Biochemist: The target is a cyclase family protein from the Terrabacteria group: MRFTPITTHEVEKRSNTEVLFSIHTGTHIDSPYHFFSEGKTIEQLPLDIFIGPALLVDLREVAKPNHEITLGELREVGGLTEELVQGKRLVLWGDWASKHWNSKKLYESNPYLSQEAATWLRDAGVVAVGLDFAVDGAPPYPNHPILLGSEIPLIENLVNLEAIQAREFMLIALPLPIVGGDGSPARVVARIDD

The starting minibinder is: SKEIVRLDRELVATIEGSGDKVEYDENGLPEYYDENGELIGVDEGQYEELYELLERFFDSEEELRDFLKEAIEQGRKHFGVVVIRVS

Structure prediction before any mutation:
Amino acid sequence: MRFTPITTHEVEKRSNTEVLFSIHTGTHIDSPYHFFSEGKTIEQLPLDIFIGPALLVDLREVAKPNHEITLGELREVGGLTEELVQGKRLVLWGDWASKHWNSKKLYESNPYLSQEAATWLRDAGVVAVGLDFAVDGAPPYPNHPILLGSEIPLIENLVNLEAIQAREFMLIALPLPIVGGDGSPARVVARIDD
Amino acid sequence: SKEIVRLDRELVATIEGSGDKVEYDENGLPEYYDENGELIGVDEGQYEELYELLERFFDSEEELRDFLKEAIEQGRKHFGVVVIRVS
Repeated sequence: MRFTPITTHEVEKRSNTEVLFSIHTGTHIDSPYHFFSEGKTIEQLPLDIFIGPALLVDLREVAKPNHEITLGELREVGGLTEELVQGKRLVLWGDWASKHWNSKKLYESNPYLSQEAATWLRDAGVVAVGLDFAVDGAPPYPNHPILLGSEIPLIENLVNLEAIQAREFMLIALPLPIVGGDGSPARVVARIDD
Repeated sequence: SKEIVRLDRELVATIEGSGDKVEYDENGLPEYYDENGELIGVDEGQYEELYELLERFFDSEEELRDFLKEAIEQGRKHFGVVVIRVS
């Protein structure tokens, strides 16, 4: 991310800044266009994908450095069934990004899903997948096309998931409608009914 | 090349925040004021679509507006996911 002053308090008596950054920096949403040249861009995704019932999936005991999280672990540790996840937004919690957001470890030694696990999420009817760790470990990044190819967006680099303290909640993930965008930065809110 | 987002009037994304004053009305919605203190508008295009969608998840407009006020207030205090507990 680069910051270039257009005006300053010292000269023009107001601050205005030009910012250059990758769309995929920080907490952000991936659109299908990220991996598919004919896929939907971020402004073409309906907002109701990002707003609605969600599950917090606690994977901290298996989300270890460089570990491939298997389907068995996802289901057993995450407590997931086809019935539970159908039509839901899932938020996969490894407690990774909050510890590593300023470190090369964020993407160099992250836990990630097996292809079988990502395929199961797709086939079970999950509508969006949020994570606080990268869904893939290394090139060629096979889990991205598995999910994005079925128009299941990824909400990446979430932090503060420990504050949710609920299995079920309402997710509100707000992309910017960047015309032609392969994603967007996002602001994320969790509503807990209790 | 720079990733400067250009928007038409029907789709709005703001990479730069407004440098003008923002106040919140009695319902928690932002109101934008110019340097002379005159109301220059509420950006209702984006808010109206989002508002209609959110209404499906709240029992009343008042509950939705109270939720939005709390989300804005907590978003100023916390990094990451903004967590709102409704009792």

Structural biologist: Every structure and binding outcome here is a computed prediction, with no measurement behind it.

Biochemist: The first round is D20I, in a binder loop. The starting design has no reliable pose, so Asp20 has no contacts to describe. Could D20I give the binder a tighter hold on the target?

Structural biologist: Yes, a tighter hold is predicted, and this becomes the reference, the best design so far and the one we build on. Ile20 only brushes target Val19 and Ile178. Removing a charge beside those nonpolar residues may matter more than the packing it adds.

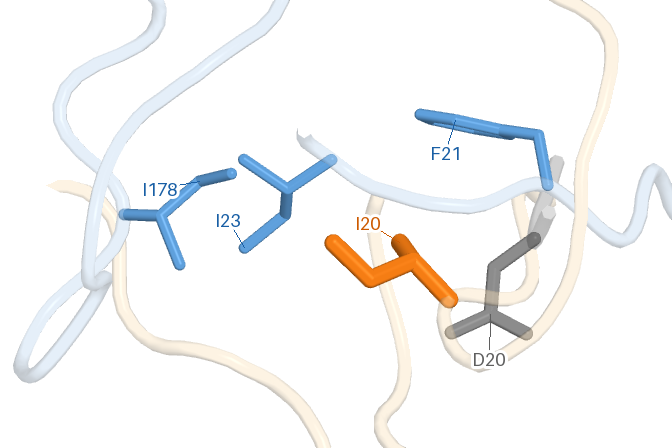
D20I near target Phe21, Ile23 and Ile178, with the old side chain gray, the new one orange and target residues blue. Dashes in these pictures mark polar contacts in a single prediction; the discussion ignores those that don't recur across predictions.

Biochemist: Next is Q46V+F58W+F67E. Binder Gln46 rests on target Pro177, Phe58 on target Arg191, and Phe67 on target Ile172, Val189 and Arg191. What happens to binding?

Structural biologist: It likely goes down sharply, and no dependable pose remains. I suspect the glutamate, which brings a charge to a largely hydrophobic patch, but the three replacements cannot be separated.

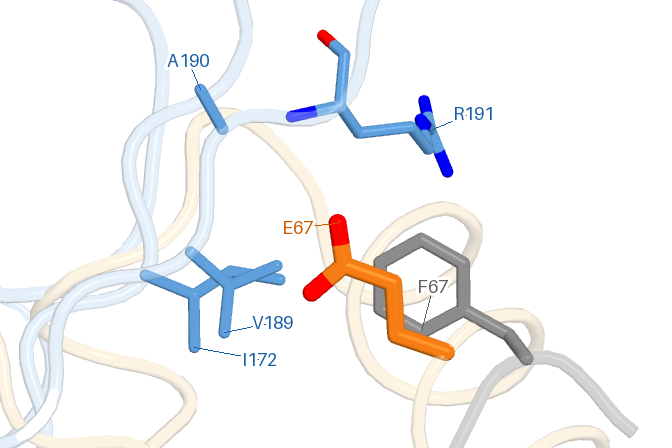
F67E overlaid on the earlier pose, with target Ile172, Val189, Ala190 and Arg191.

Biochemist: Phe57, in the binder's second helix, lies against target Ile51, Gly52 and Met170, and its backbone hydrogen-bonds to target Arg191. Is F57L an upgrade or a downgrade?

Structural biologist: A predicted downgrade. Leucine keeps Met170 and the hydrogen bond but loses Ile51 and Gly52. The pose shifts, and among other changes binder Arg6 meets target Trp101 while binder Arg85 loses its salt bridge to target Asp194. Leucine seems too small to cover the ring's patch.

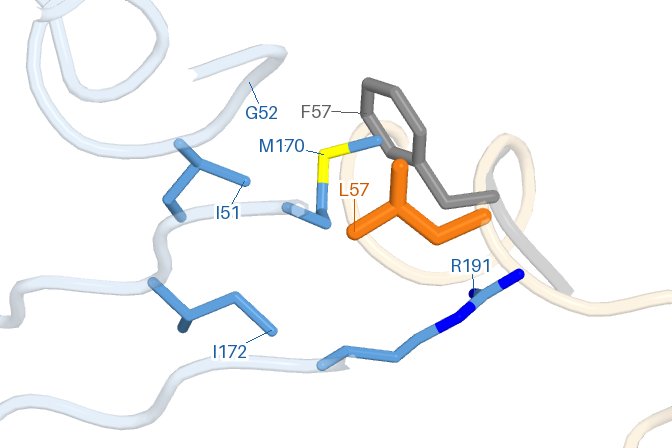
F57L with target Ile51, Gly52, Met170, Ile172 and Arg191.

Biochemist: Ile84, in the binder's third strand, pairs backbone to backbone with target Ala190 and Ile192. Does I84S show enhanced affinity over the reference?

Structural biologist: No, predicted affinity is greatly diminished, and the binder has no clear placement. Serine could make the same backbone bonds, so isoleucine's nonpolar bulk probably helps hold the strand in position.

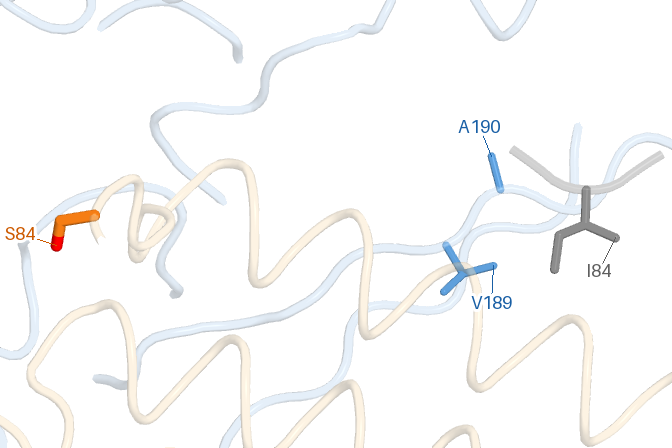
I84S overlaid on the earlier pose, beside target Val189 and Ala190.

Biochemist: Back to binder Phe57, whose ring covers target Ile51, Gly52 and Met170. Is binding better after F57D, or not?

Structural biologist: Not. It's predicted to be far worse, with no trustworthy pose. Leucine at least preserves the hydrophobic character, whereas aspartate is short, charged and costly to take out of water, which may explain the steeper fall.

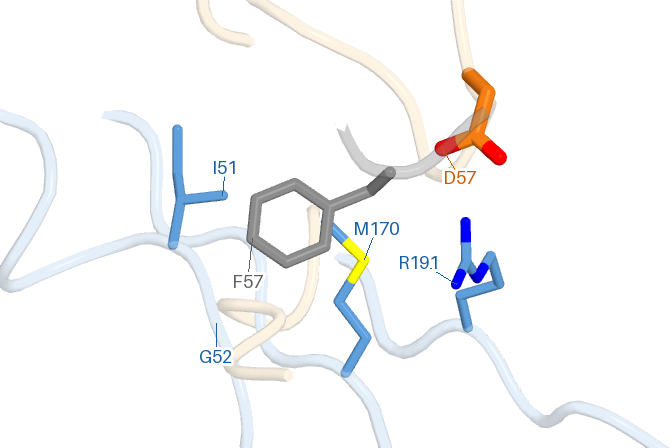
F57D overlaid on the earlier pose, with target Ile51, Gly52, Met170 and Arg191.

Biochemist: Val22, in the binder's first strand, just grazes target Thr17. Could V22A give a tighter hold?

Structural biologist: No, the modelled hold stays similar, so we keep valine. Alanine makes no lasting target contact, and binder Leu7 comes away from target Leu174. Neither contact appears to contribute much.

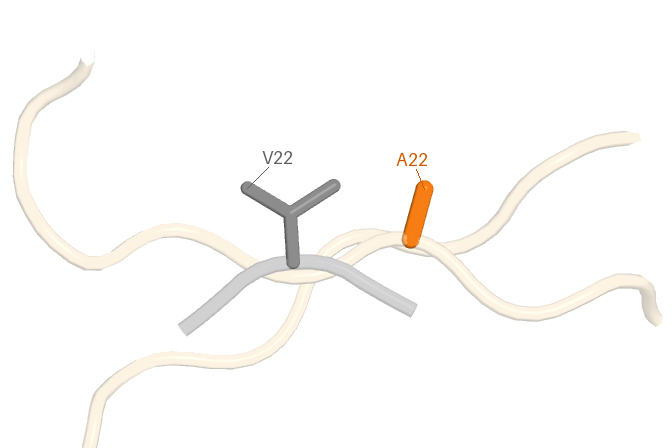
V22A, with no target residue near enough to draw.

Biochemist: Gln46, in the binder's second helix, leans on target Pro177. What happens to binding in the Q46N variant?

Structural biologist: It likely goes down a long way, with no convincing pose left. Asparagine has the same amide on a chain one carbon shorter, so reach may be critical here.

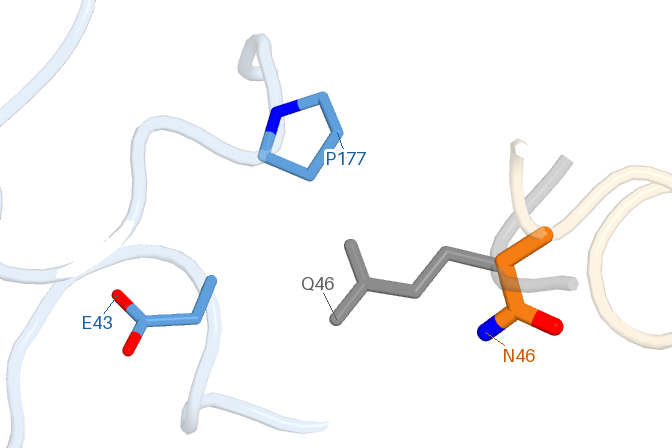
Q46N with target Glu43 and Pro177.

Biochemist: On the same helix, Leu53 touches target Leu47, Asp48 and Ile51. Is L53V an upgrade or a downgrade?

Structural biologist: An upgrade in predicted binding, and it joins D20I in the reference. Val53 keeps Asp48 and Ile51 but gives up Leu47, whose backbone now hydrogen-bonds with binder Glu49. A shorter side chain may let the helix settle more comfortably.

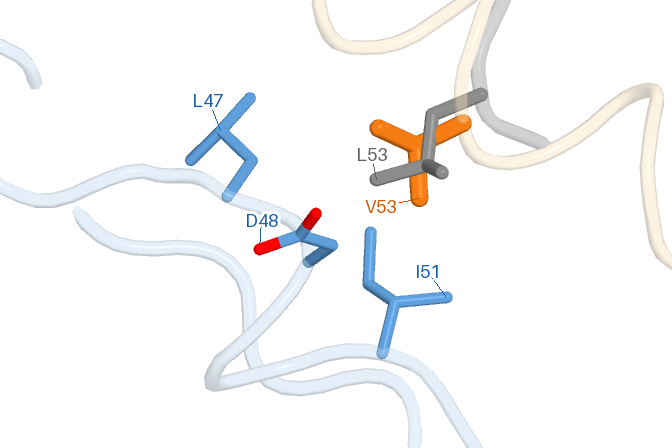
L53V with target Leu47, Asp48 and Ile51.

Biochemist: F57L+F58T+F67S removes three binder rings, which together cover target Ile51, Gly52, Met170, Ile172, Val189 and Arg191. Does it show enhanced affinity over the reference?

Structural biologist: No, computed affinity is much diminished, and no pose is credible. F57L is already unfavorable alone, and losing the other rings probably strips away more packing, though their shares are unknown.

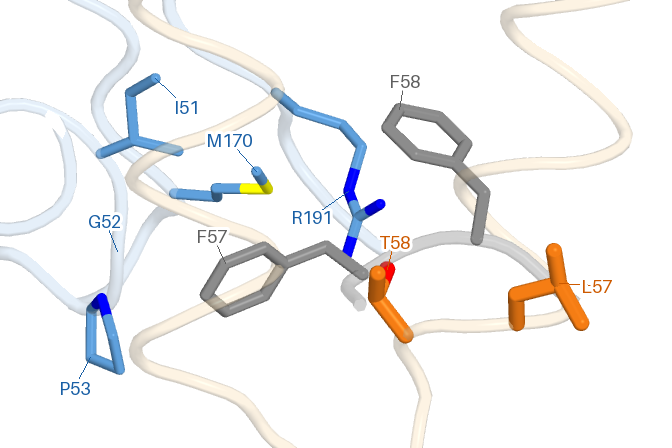
F57L and F58T overlaid on the earlier pose, with target Ile51, Gly52, Pro53, Met170 and Arg191.

Biochemist: Gly75, in the binder's third helix, hydrogen-bonds through its backbone to target Arg187. Is binding better after G75Y, or not?

Structural biologist: Not. The prediction is far worse, and the binder finds no definite position. Having no side chain may let glycine approach the arginine closely, where a tyrosine ring would crowd it.

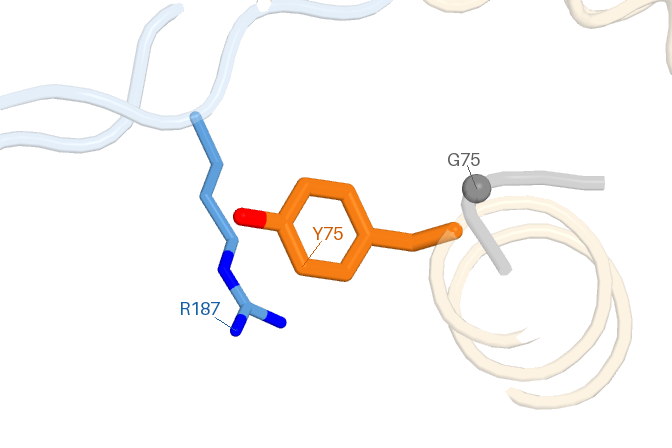
G75Y beside target Arg187.

Biochemist: Now F67E+G75D+V86L. Binder Phe67 covers target Ile172, Val189 and Arg191, and Gly75 bonds to target Arg187. Binder Val86, in the third strand, touches target Arg191 and pairs with the backbone of Ile192 and Asp194. Could this combination tighten the hold?

Structural biologist: No, a far looser hold is expected, without a reliable pose. Positions 67 and 75 both figure in earlier losses, so the new charges are plausible causes. We learn little about V86L itself.

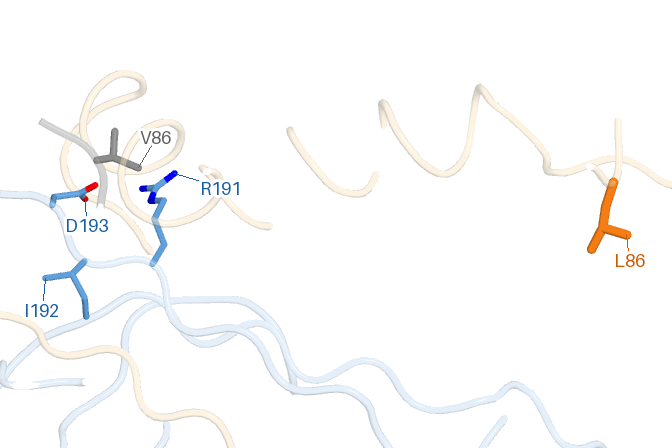
V86L overlaid on the earlier pose, with target Arg191, Ile192 and Asp193.

Biochemist: I84T returns to the binder strand residue paired with target Ala190 and Ile192. What happens to binding?

Structural biologist: It likely drops steeply, and the placement becomes uncertain. Threonine is branched like isoleucine and suits strands, yet it fares much as serine does. That suggests the position needs hydrophobic bulk beyond a preference for strands.

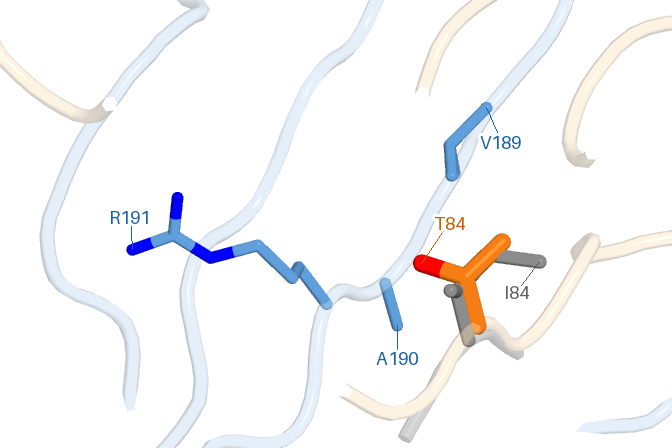
I84T with target Val189, Ala190 and Arg191.

Biochemist: Glu3 and Asp8, in the binder's first helix, have no stable target contacts, while its loop residue Phe79 sits against target Trp101 and Val159. Is E3F+D8H+F79L an upgrade or a downgrade?

Structural biologist: A large predicted downgrade, with no settled pose. Losing the ring beside Trp101 could be responsible, but the helix replacements might also disturb the binder's own fold.

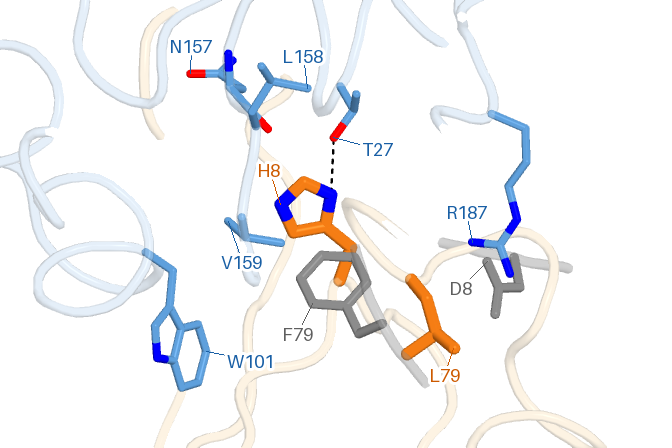
F79L and D8H, with target residues including Trp101, Val159 and Arg187.

Biochemist: Next comes D8I+G41E+H78T. Binder Asp8 and the loop residue Gly41 make no consistent target contact, and His78, in another loop, skims target Arg187. Does this variant show enhanced affinity over the reference?

Structural biologist: Yes, predicted affinity is greatly enhanced, and all three enter the reference. Glu41 lies against target Val179 and pairs with its backbone. Ile8 still has no steady contact, and Thr78 lightly touches target Asn160 and Arg187.

The pose shifts too. Binder Val12 gains target Leu174, and binder Thr14 hydrogen-bonds to target Arg187 through backbone and side chain. In exchange, binder Glu49, Ala71 and Arg85 lose contacts with target Leu47, Val189 and Ala163, respectively. The new backbone pairing and better seated first helix may explain the gain, but no single replacement can take the credit.

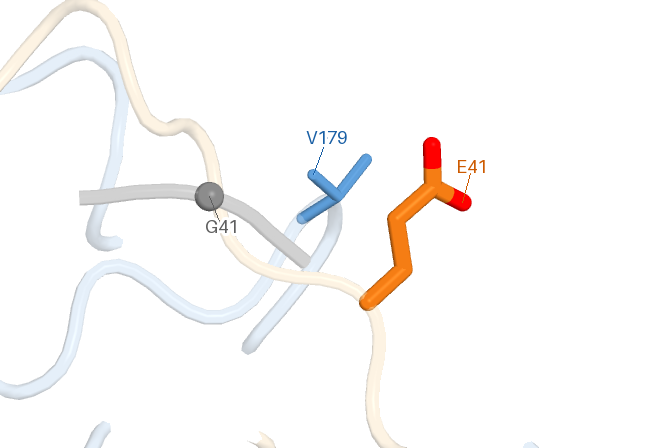
G41E beside target Val179, with the old binder overlaid on the new pose.

Biochemist: Leu54, in the binder's second helix, contacts target Ile51 and Ile172. Is binding better after L54F, or not?

Structural biologist: Not better; it's predicted to be about unchanged, so leucine stays. The ring keeps both contacts and reaches target Leu174. Binder Val53 also meets target Leu47, and binder Arg56 forms a salt bridge with target Asp48. The contacts don't explain why these additions bring no benefit.

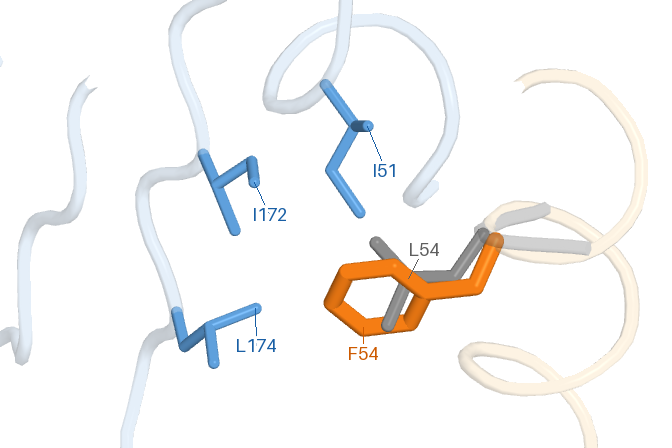
L54F with target Ile51, Ile172 and Leu174.

Biochemist: Val12, in the binder's first helix, nestles against target Leu174 and Leu176. Could V12I give a tighter hold?

Structural biologist: No, the computed hold stays similar, and the reference stands. Isoleucine touches the same leucines, while binder Arg85 regains its hydrogen bond to the backbone of target Ala163. Valine apparently fills this spot well enough.

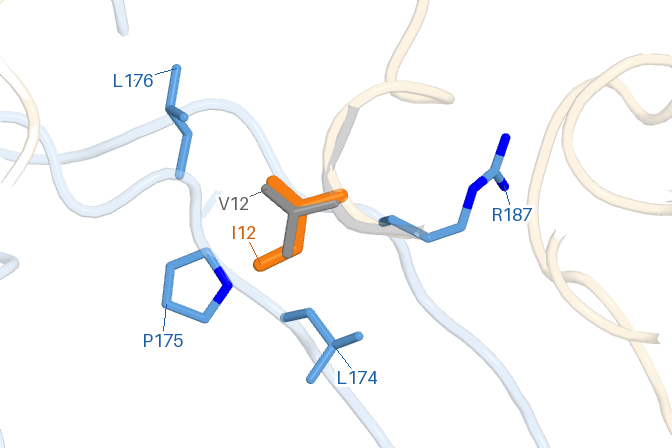
V12I with target Leu174, Pro175, Leu176 and Arg187.

Biochemist: Binder Thr14 hydrogen-bonds to target Arg187. In a binder loop, Ile40 touches target Met1, Val19 and Ile178, and Val42 touches target Leu176 and Pro177. What happens to binding with T14D+I40M+V42W?

Structural biologist: It likely goes down heavily. Asp14 forms a salt bridge with Arg187, Met40 touches target Ile23 and Ile178, and Trp42 keeps valine's partners. Binder Ser18 and Ile20 gain target Thr27 and Met1, respectively, but binder Ile15 loses target Ala186 and Arg187, and binder Asp43 loses target Glu43. The new contacts may not repay the lost packing and hydrogen bonds, though I can't single out a replacement.

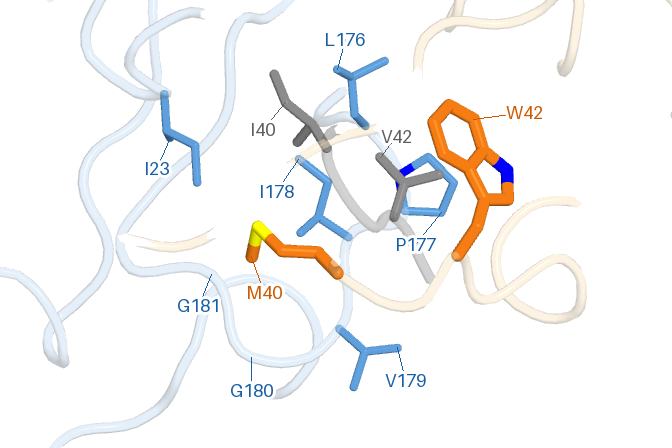
I40M and V42W, with target residues including Ile23, Leu176, Pro177 and Ile178.

Biochemist: Which design comes out best overall?

Structural biologist: The one carrying D8I+D20I+G41E+L53V+H78T, which has a confidently modelled interface and is predicted to bind far better than the start: SKEIVRLIRELVATIEGSGIKVEYDENGLPEYYDENGELIEVDEGQYEELYEVLERFFDSEEELRDFLKEAIEQGRKTFGVVVIRVS

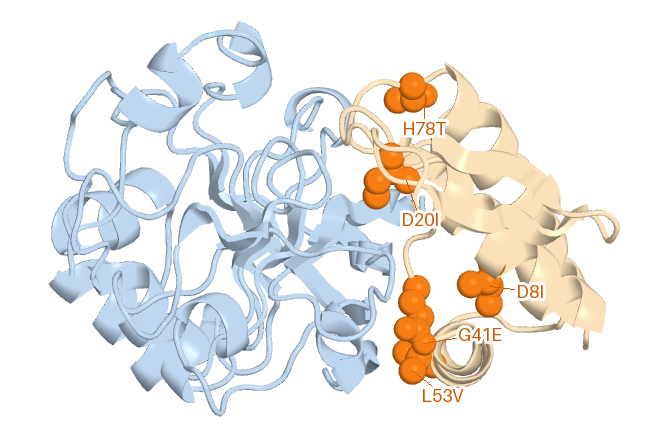
The whole final complex, with the target pale blue, the binder pale orange and side chains that differ from the start as orange spheres.

Biochemist: So what does this target want from a binder?

Structural biologist: The predictions favor backbone pairing supported by hydrophobic packing. Binder Val82, Ile84 and Val86 pair along the target from Val188 to Asp194, and position 84 appears to need a bulky nonpolar side chain. Binder Glu41 and Asp43 add backbone bonds to target Val179 and Pro177.

They also favor an aromatic ring at binder position 57, over target Ile51, Gly52 and Met170. Binder Phe58, Phe67 and Phe79 look worth keeping, though they change only in combinations. Elsewhere on the binder, the preferences are glutamine's reach at 46, compact valine at 53, isoleucine over aspartate at 20, and glycine at 75, which joins Thr14 and Ile15 around target Arg187. Binder Ile8, Glu41 and Thr78 are favored as a set.

The things to avoid are a charge or smaller side chain at 57, small polar residues at 84, a shorter amide at 46 and a bulky ring at 75. Larger hydrophobic residues at 12 and 54 are tolerated, but add no clear predicted affinity.